# A minibinder at the tryptophan of an MmyB-like domain

A tryptophan sits near the end of a helix in the target, an MmyB-like transcription regulator ligand binding domain-containing protein. With a leucine from the same helix and valines from a neighbouring loop, it forms a hydrophobic patch edged by polar residues. A 74-residue helical minibinder lies across this patch. Every structure and binding outcome here is a computational prediction, not a measurement.

Target sequence: MQRHANAPGTVSHVPQALRQPPKDFERRLLSRNGRGDILAANHLGRALFSPVYADPVRPPNNARFVFLSPHATEFFRHWDEVANDTVAMLRAEAGRDLYDRRLTDLIGELSTRSEEFRRRWAAHNVRMHTTGVKLLHHPVVGDLDLPFETFPLPDSPSQFLLTYTAEPDSPSQDALNLLASWAATNDDTERSAPANDSQSADSSETPD

Starting binder: SRFEWIEKILDRILEIAKKSENKVKGLEKLREVIVNYGKDQSKEDKEALIKFLEKRGLPGLAAKALRKLKEAEE

Computed backbone of the complex, before any changes:
């Protein structure tokens, strides 16, 4: 279950700040495929990417959020880089699997609905600008500078596990801790898990 | 200071609570956020969280939060 890349098998060598209370408390985890679908997320990962889940389409899709959501340019503080990386990812996936109909449908929809997607797709930019730090502006907790790691899933080609953390004792760490408290205290815990399950979270039109 | 950025986040959460369709429930959610976050903080930070509520005109929430934080210390 847990990957060694977060150093669980070398617990004595995990940096001091990462040896805090149980790991689910401090980690945001998602799995994703090359189309940008979010395939799974733990409770904290859903809270972190709650704006992506607001789109009712399932599975939630990062490329749809980047190019079709009115909130994406605020959520991603360096949206242009994210947009270019997203197009590069989709081009790579299209080259890997020429017969992926879901990918073809996604590209067609983005091309129809987004001039920014059409422009970047036509530009043929093959350089990906990955910094290893995700720069976000979260609707609840504001700015987050989040180092992340991506791990290929060996039993599922084209799938990745993404983990997000914050620098210890930083404003981002405080913000993540407050976000976790926010998610745990979502009032409708009757069936609305914190970060809301995908089917009900889609009615969360952000307050204007 | 460190608490300045925490206060900014709490102000955003307070604004969300005030705009909730059920304002009373939204403000109780703010109190629960403060308690859940605060129980792992220093005594000084717990006091600052209570003063945040008092400064924003929420003395009833401040009293409830203080009681819960004292129970968590036991």
């Amino acid at each position: 279950m847990q990957r060694h890349a977060n150093a669980p098998g070398t617990v004595s060598h995990v940096p001091q700040a990462l040896r805090q209370p149980p790991k689910d408390f401090e980690r945001r985890l998602l799995s994703r495929n090359g189309r940008g679908d979010i395939l799974a997320a733990n409770h904290l990962g859903r809270a972190l990417f709650s704006p992506v889940y607001a789109d009712p389409v399932r599975p939630p899709n990062n490329a749809r959020f980047v190019f079709l959501s009115p909130h994406a340019t605020e959520f991603f503080r360096h949206w242009d880089e994210v947009a270019n990386d997203t197009v590069a990812m989709l081009r790579a996936e299209a080259g890997r699997d020429l017969y992926d109909r879901r990918l073809t449908d996604l590209i067609g929809e983005l091309s129809t609905r987004s001039e920014e997607f059409r422009r970047r797709w036509a530009a043929h930019n093959v350089r990906m600008h990955t910094t290893g730090v995700k720069l976000l502006h979260h609707p609840v907790v504001g700015d987050l500078d989040l180092p992340f790691e991506t791990f290929p899933l060996p039993d599922s080609p084209s799938q990745f596990l993404l983990t997000y953390t914050a620098e210890p004792d930083s404003p981002s760490q405080d913000a993540l801790n407050l976000l976790a408290s926010w998610a745990a205290t979502n009032d409708d815990t009757e069936r609305s898990a914190p970060a809301n399950d995908s089917q009900s979270a889609d009615s969360s039109e952000t307050p204007d | 200071s460190r608490f300045e950025w925490i206060e900014k986040i709490l102000d955003r959460i307070l604004e969300i609570a005030k705009k909730s369709e059920n304002k009373v429930k939204g403000l109780e959610k703010l109190r629960e956020v403060i308690v859940n976050y605060g129980k792992d903080q220093s005594k000084e930070d717990k006091e600052a969280l209570i003063k945040f509520l008092e400064k924003r005109g929420l003395p009833g929430l401040a009293a409830k939060a203080l009681r819960k934080l004292k129970e968590a210390e036991e």

The binder's first helix runs past target Asp174, Leu178 and the loop around Val140 to reach the tryptophan, Trp182. Its second helix meets Trp182 too, along with Ser181 and Thr185. Throughout, residues numbered above 100 belong to the target. Each variant is made from the running best, initially the starting binder, and compared with it.

## The first helix

Problem: How is Ile9Glu expected to bind relative to the running best?

Solution: Likely far worse. Binder Ile9 nestles against target Val141, Ala175 and Leu178, whereas the glutamate variant has no reliable placement on the target. Burying a charge among these nonpolar side chains is probably costly.

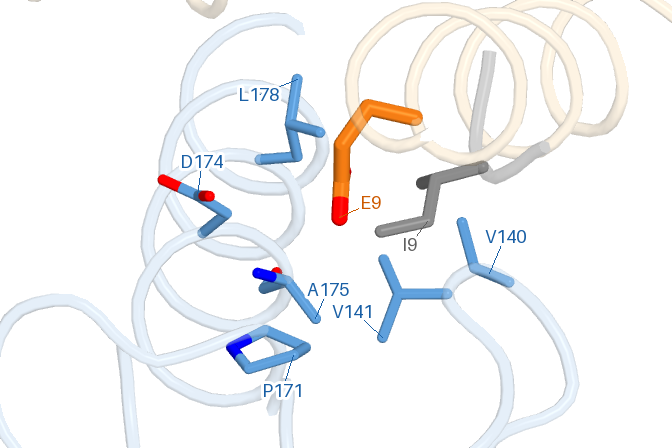
Ile9Glu on the earlier pose, with the old side chain gray, the new one orange and target residues, including Val141, Ala175 and Leu178, blue. Dashes in these pictures mark polar contacts in a single prediction; some don't hold up in repeat predictions, and the text doesn't count them.

Problem: Does the Glu4Lys variant hold the target more tightly?

Solution: Yes, its predicted grip is tighter, and it becomes the running best. Neither side chain makes a lasting contact with the target, so contacts do not explain the gain. The more positive charge may suit a site with several aspartates.

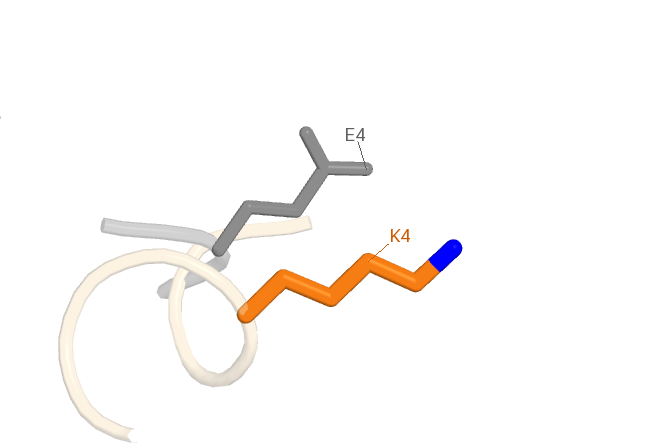
Glu4Lys, with no target residue close enough to be drawn.

Problem: Is Ile9Leu worse at binding than the running best?

Solution: Yes, it is predicted to be much worse. Leucine matches isoleucine in size and hydrophobicity, yet the fit against target Val141, Ala175 and Leu178 gives way to an uncertain pose. Leucine branches one carbon farther from the backbone, which suggests that shape matters here.

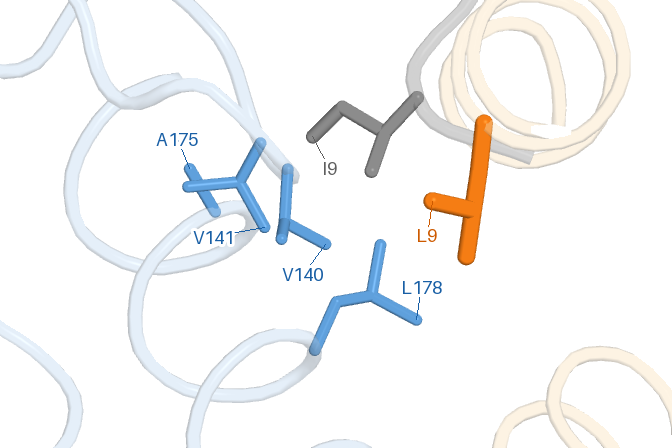
Ile9Leu on the earlier pose, beside target Val140, Val141, Ala175 and Leu178.

## In and around the hydrophobic patch

Problem: Is binding better after Lys25Asp, or not?

Solution: It is not: predicted binding is far weaker, with no dependable pose. Lys25, on the binder's second helix, forms a salt bridge with target Asp187 in the starting design but has no stable contact in the running best. Repulsion from the acidic target is possible, though no lost contact accounts for the result.

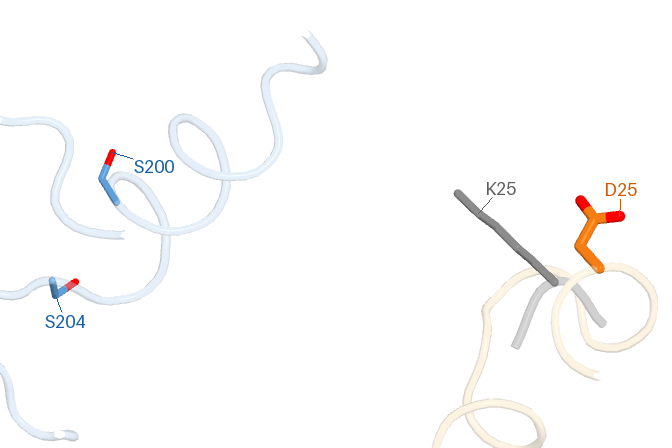
Lys25Asp, with target Ser200 and Ser204.

Problem: What happens to binding if Arg2Val is introduced?

Solution: Modelled binding drops sharply. Arg2, at the start of the first helix, rests against target Asp174 and forms a salt bridge with it. Valine has neither the reach nor the charge to do this, which may be why the variant cannot be placed with confidence.

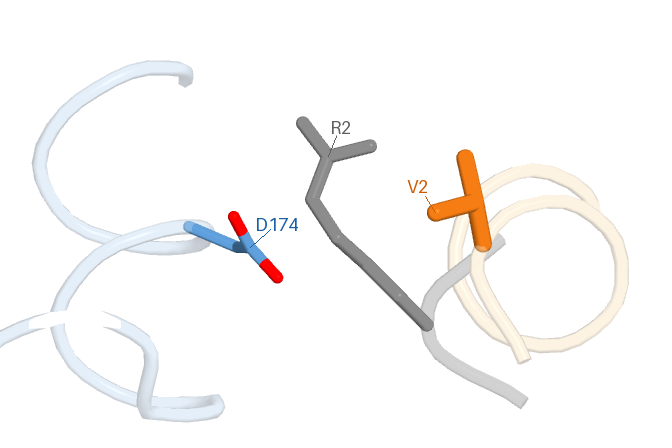
Arg2Val on the earlier pose, beside target Asp174.

Problem: Does Ile9Trp favour or disfavour binding?

Solution: It strongly disfavours predicted binding, and no convincing complex emerges. The indole ring is probably too bulky for the space that isoleucine fills between target Val141, Ala175 and Leu178.

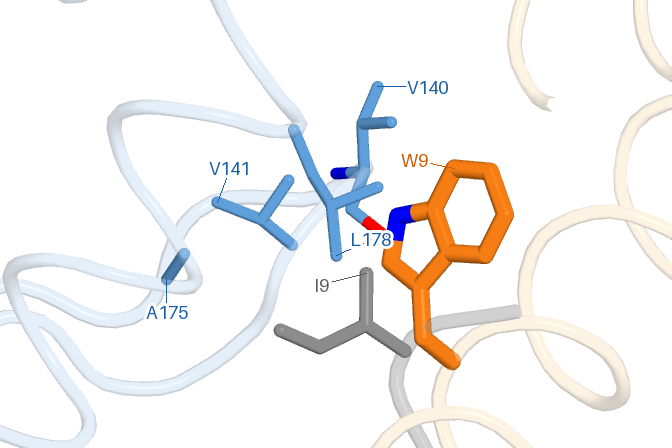
Ile9Trp on the earlier pose, among target Val140, Val141, Ala175 and Leu178.

## The target loop and the binder's fourth helix

Problem: What is the expected outcome of Arg12Glu relative to the running best?

Solution: Binding is likely to be severely impaired. Binder Arg12 hydrogen-bonds to the backbone of target His138, Pro139 and Val140 and leans on Gly142. Arginine can donate hydrogen bonds to backbone carbonyls, while a charged glutamate cannot. That could explain why this variant finds no settled position.

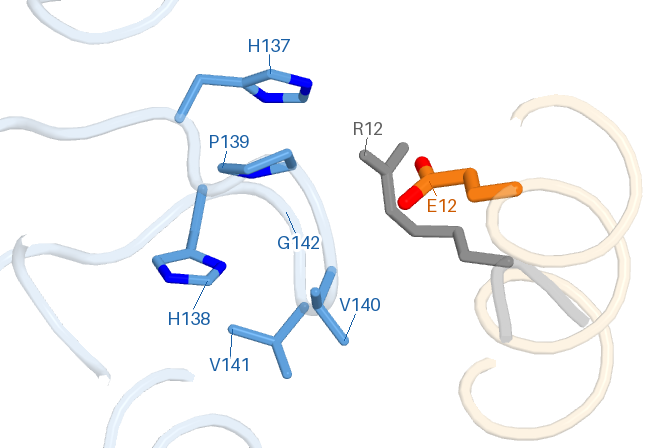
Arg12Glu on the earlier pose, alongside target His137 through Gly142.

Problem: Does the Lys64Met variant grip the target more firmly?

Solution: No, its modelled grip loosens greatly and its pose becomes unreliable. Lys64 lies on the binder's fourth helix and has no persistent contact with the target, so the interface offers no explanation. Losing a positive charge might act indirectly, through the fold or overall electrostatics.

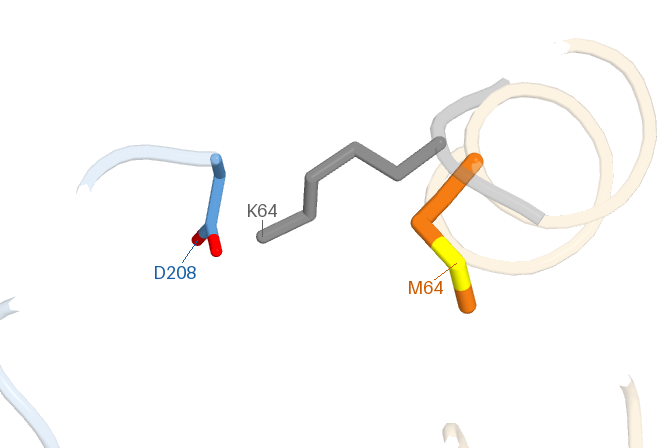
Lys64Met on the earlier pose, with target Asp208.

## Around target Trp182 and Leu178

Problem: Is Lys29Tyr a weaker binder than the running best?

Solution: Yes, far weaker in the prediction. From the second helix, Lys29 lies against target Trp182 and Thr185 and hydrogen-bonds to Thr185 and Asn186. Tyrosine yields no trustworthy pose. Its rigid ring may be a poor substitute for a flexible chain with a charged tip.

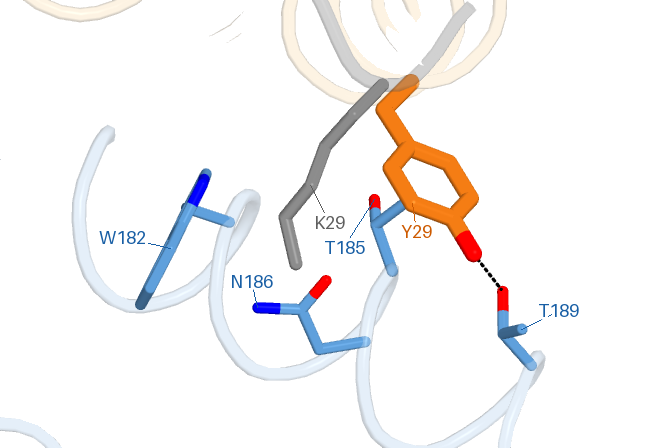
Lys29Tyr, with target Trp182, Thr185, Asn186 and Thr189.

Problem: Does binding improve after Val33Thr, or not?

Solution: It does, by the prediction, and Val33Thr joins Glu4Lys in the running best. Both side chains sit on the second helix against target Ser181 and Trp182. Threonine keeps valine's branched shape but trades a methyl for a hydroxyl. This may suit the partly polar surroundings, although no new hydrogen bond to the target appears.

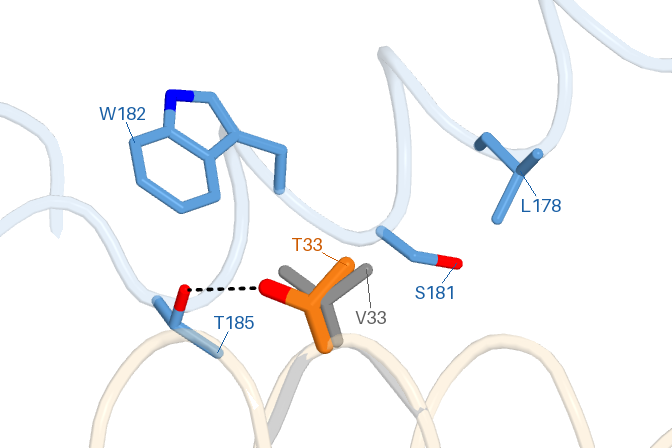
Val33Thr, with target Leu178, Ser181, Trp182 and Thr185.

Problem: Suppose Ile9Val goes in: what happens to binding?

Solution: Computed binding falls steeply. Valine, one carbon smaller, still meets target Val141 and Leu178 but no longer reaches Ala175. Binder Arg2 also loses its packing against target Asp174. Alongside the glutamate, leucine and tryptophan results, this points to a pocket closely matched to isoleucine.

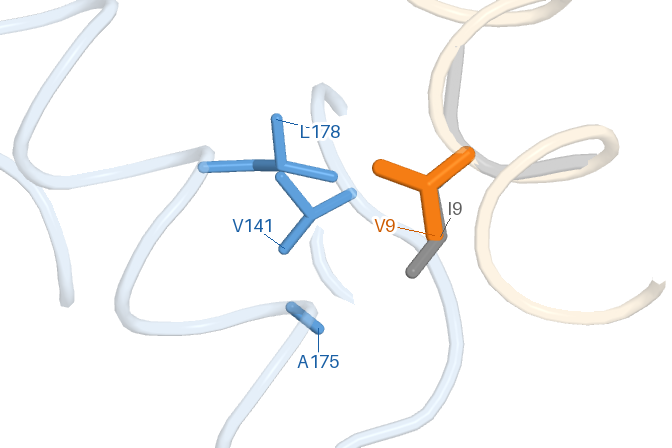
Ile9Val, with the old binder laid onto the new pose, beside target Val141, Ala175 and Leu178.

Problem: Does Ile13Met help or hinder binding?

Solution: It helps predicted binding and is carried forward with Glu4Lys+Val33Thr. Ile13, on the first helix, touches target Val140 and Trp182. Methionine keeps those contacts and adds Leu178, so its longer, flexible chain seems to fill the patch more completely. The gain comes even though binder Arg12 loses its hydrogen bond to the backbone of target Pro139.

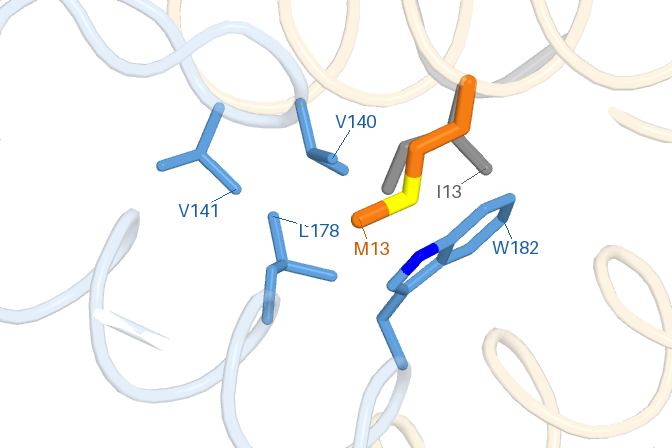
Ile13Met, with target Val140, Val141, Leu178 and Trp182.

Problem: How is Tyr37Ser expected to compare with the running best?

Solution: It is likely to bind much more weakly. Tyr37, on the second helix, covers target Asn177 and Leu178 and makes a backbone hydrogen bond with Ser181. Serine only grazes Leu178 and Ser181, and binder Lys29 loses its hydrogen bond to the Trp182 backbone. The large ring probably helps seat the whole helix.

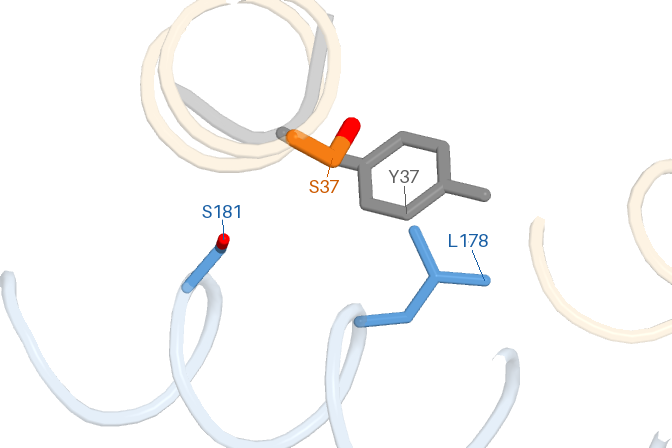
Tyr37Ser, with the old binder laid onto the new pose, beside target Leu178 and Ser181.

## The Val140 loop and the Thr185 edge

Problem: Does Arg12Glu tighten the hold of the current running best?

Solution: No, the predicted hold is far looser, with no well-defined pose. By now, binder Arg12 simply packs against target Val140. Its value therefore seems to go beyond the earlier hydrogen bonds, perhaps to its long chain or positive charge.

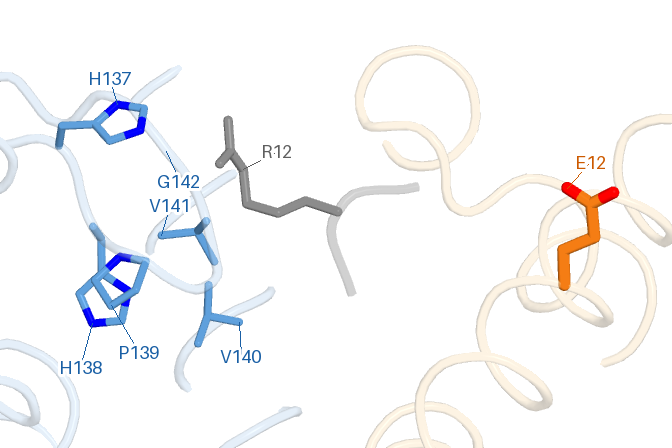
Arg12Glu on the earlier pose, facing target His137 through Gly142.

Problem: Does Leu30Ala bind less well than the running best?

Solution: Yes, it is predicted to be worse. Leucine and alanine alike only brush target Trp182 from the second helix, and binder Leu10 gains a contact with target Leu178. These contacts do not explain the decline. The smaller side chain may leave the binder's own core less well packed.

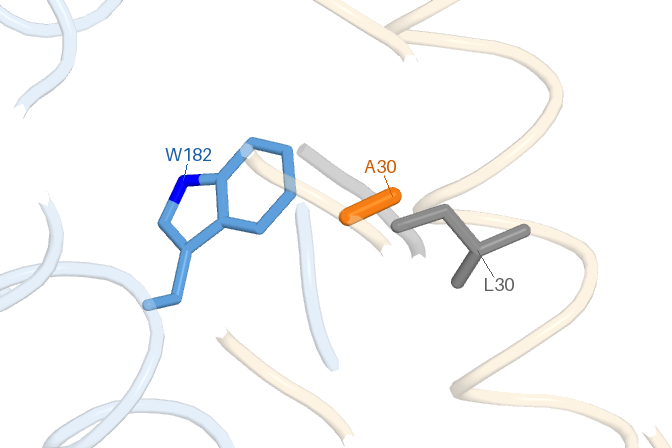
Leu30Ala, with target Trp182.

Problem: Is binding any better after Glu32Lys?

Solution: No, it is computed to be about the same, so the running best keeps Glu32. Either side chain rests on target Thr185 from the second helix, although binder Lys29 stops packing against that threonine in the variant. Charge appears to matter little at this edge position.

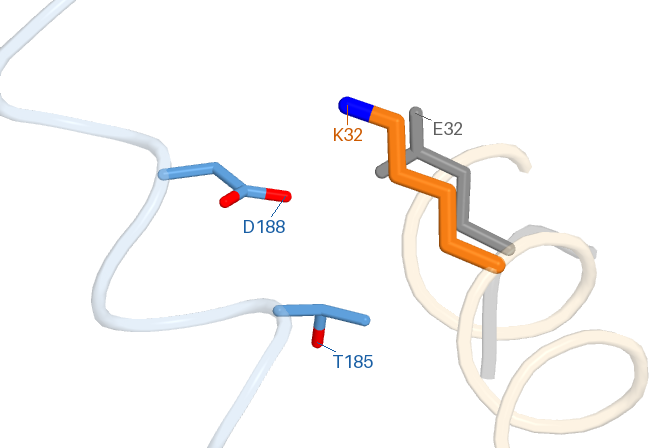
Glu32Lys, with the old binder laid onto the new pose, beside target Thr185 and Asp188.

Problem: What does introducing Lys29Phe do to binding?

Solution: Predicted binding decreases. Phenylalanine lies against target Trp182, Thr185 and Asn186, but cannot make lysine's hydrogen bonds to the backbone of Trp182 and Thr185. Since tyrosine also fares poorly here, an aromatic ring seems unable to make up for the charged amine.

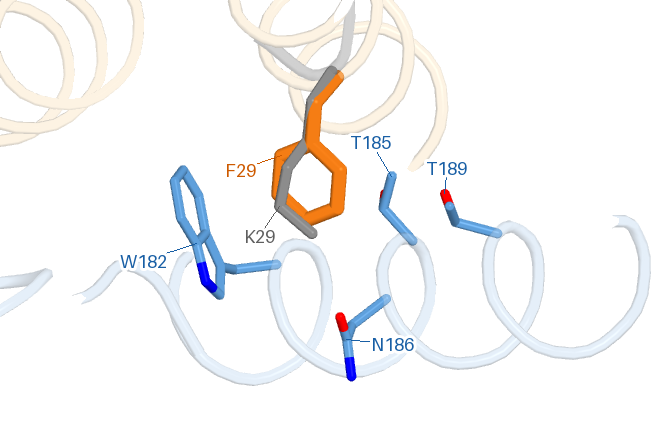
Lys29Phe, with the old binder laid onto the new pose, beside target Trp182, Thr185 and Asn186.

Problem: Is Arg12Asp favourable or unfavourable for binding?

Solution: It is highly unfavourable in the prediction. Where binder Arg12 lies against target Val140, the aspartate variant has no credible pose. Like glutamate, aspartate shortens the side chain and reverses its charge, and either change could be responsible.

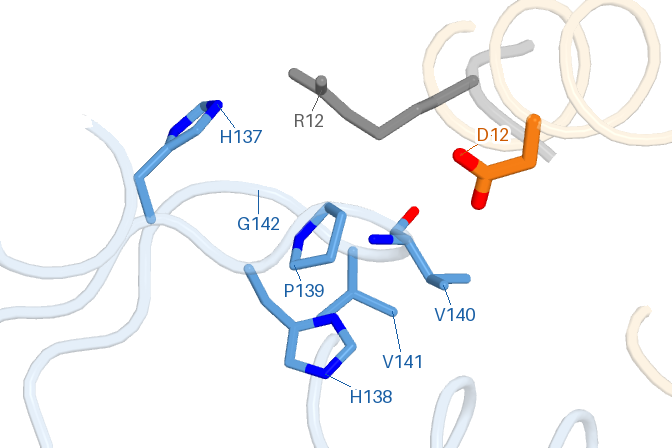
Arg12Asp on the earlier pose, next to target His137 through Gly142.

## The whole interface

The best design overall is Glu4Lys+Ile13Met+Val33Thr. It is predicted to bind far better than the starting binder, and its interface is modelled with confidence.

Final binder: SRFKWIEKILDRMLEIAKKSENKVKGLEKLRETIVNYGKDQSKEDKEALIKFLEKRGLPGLAAKALRKLKEAEE

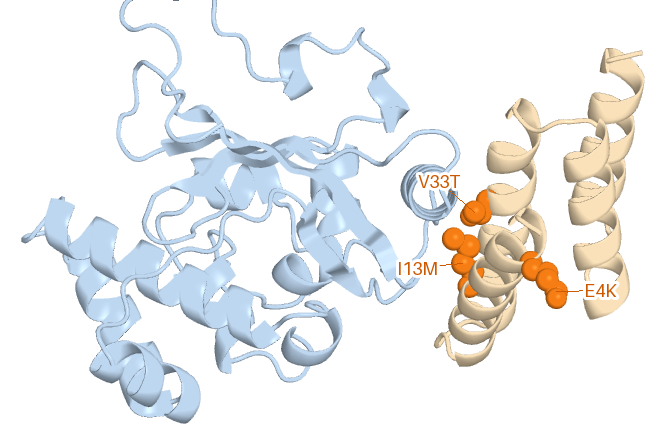
The final complex, with the target pale blue, the binder pale orange and the side chains that differ from the start as orange spheres.

The predictions favour a closely fitted hydrophobic centre. Binder position 9 needs isoleucine against target Val141, Ala175 and Leu178, as even its close relatives fare badly. Position 13 does better with methionine spanning target Val140, Leu178 and Trp182. Position 37 prefers a large tyrosine to a small serine, and position 33 prefers threonine to valine beside target Ser181.

Around that centre, the predictions favour long, positive side chains: Arg2 at target Asp174, Arg12 at the Val140 loop and Lys29 at Trp182 and Thr185. Lysine is also preferred at positions 4, 25 and 64, without stable contacts to explain why, while position 32 accepts glutamate or lysine. The replacements to avoid are those that reshape Ile9, remove the charge of Arg2 or Lys64, put acids at 12 or 25, put aromatic rings at 29, or shrink Leu30 or Tyr37.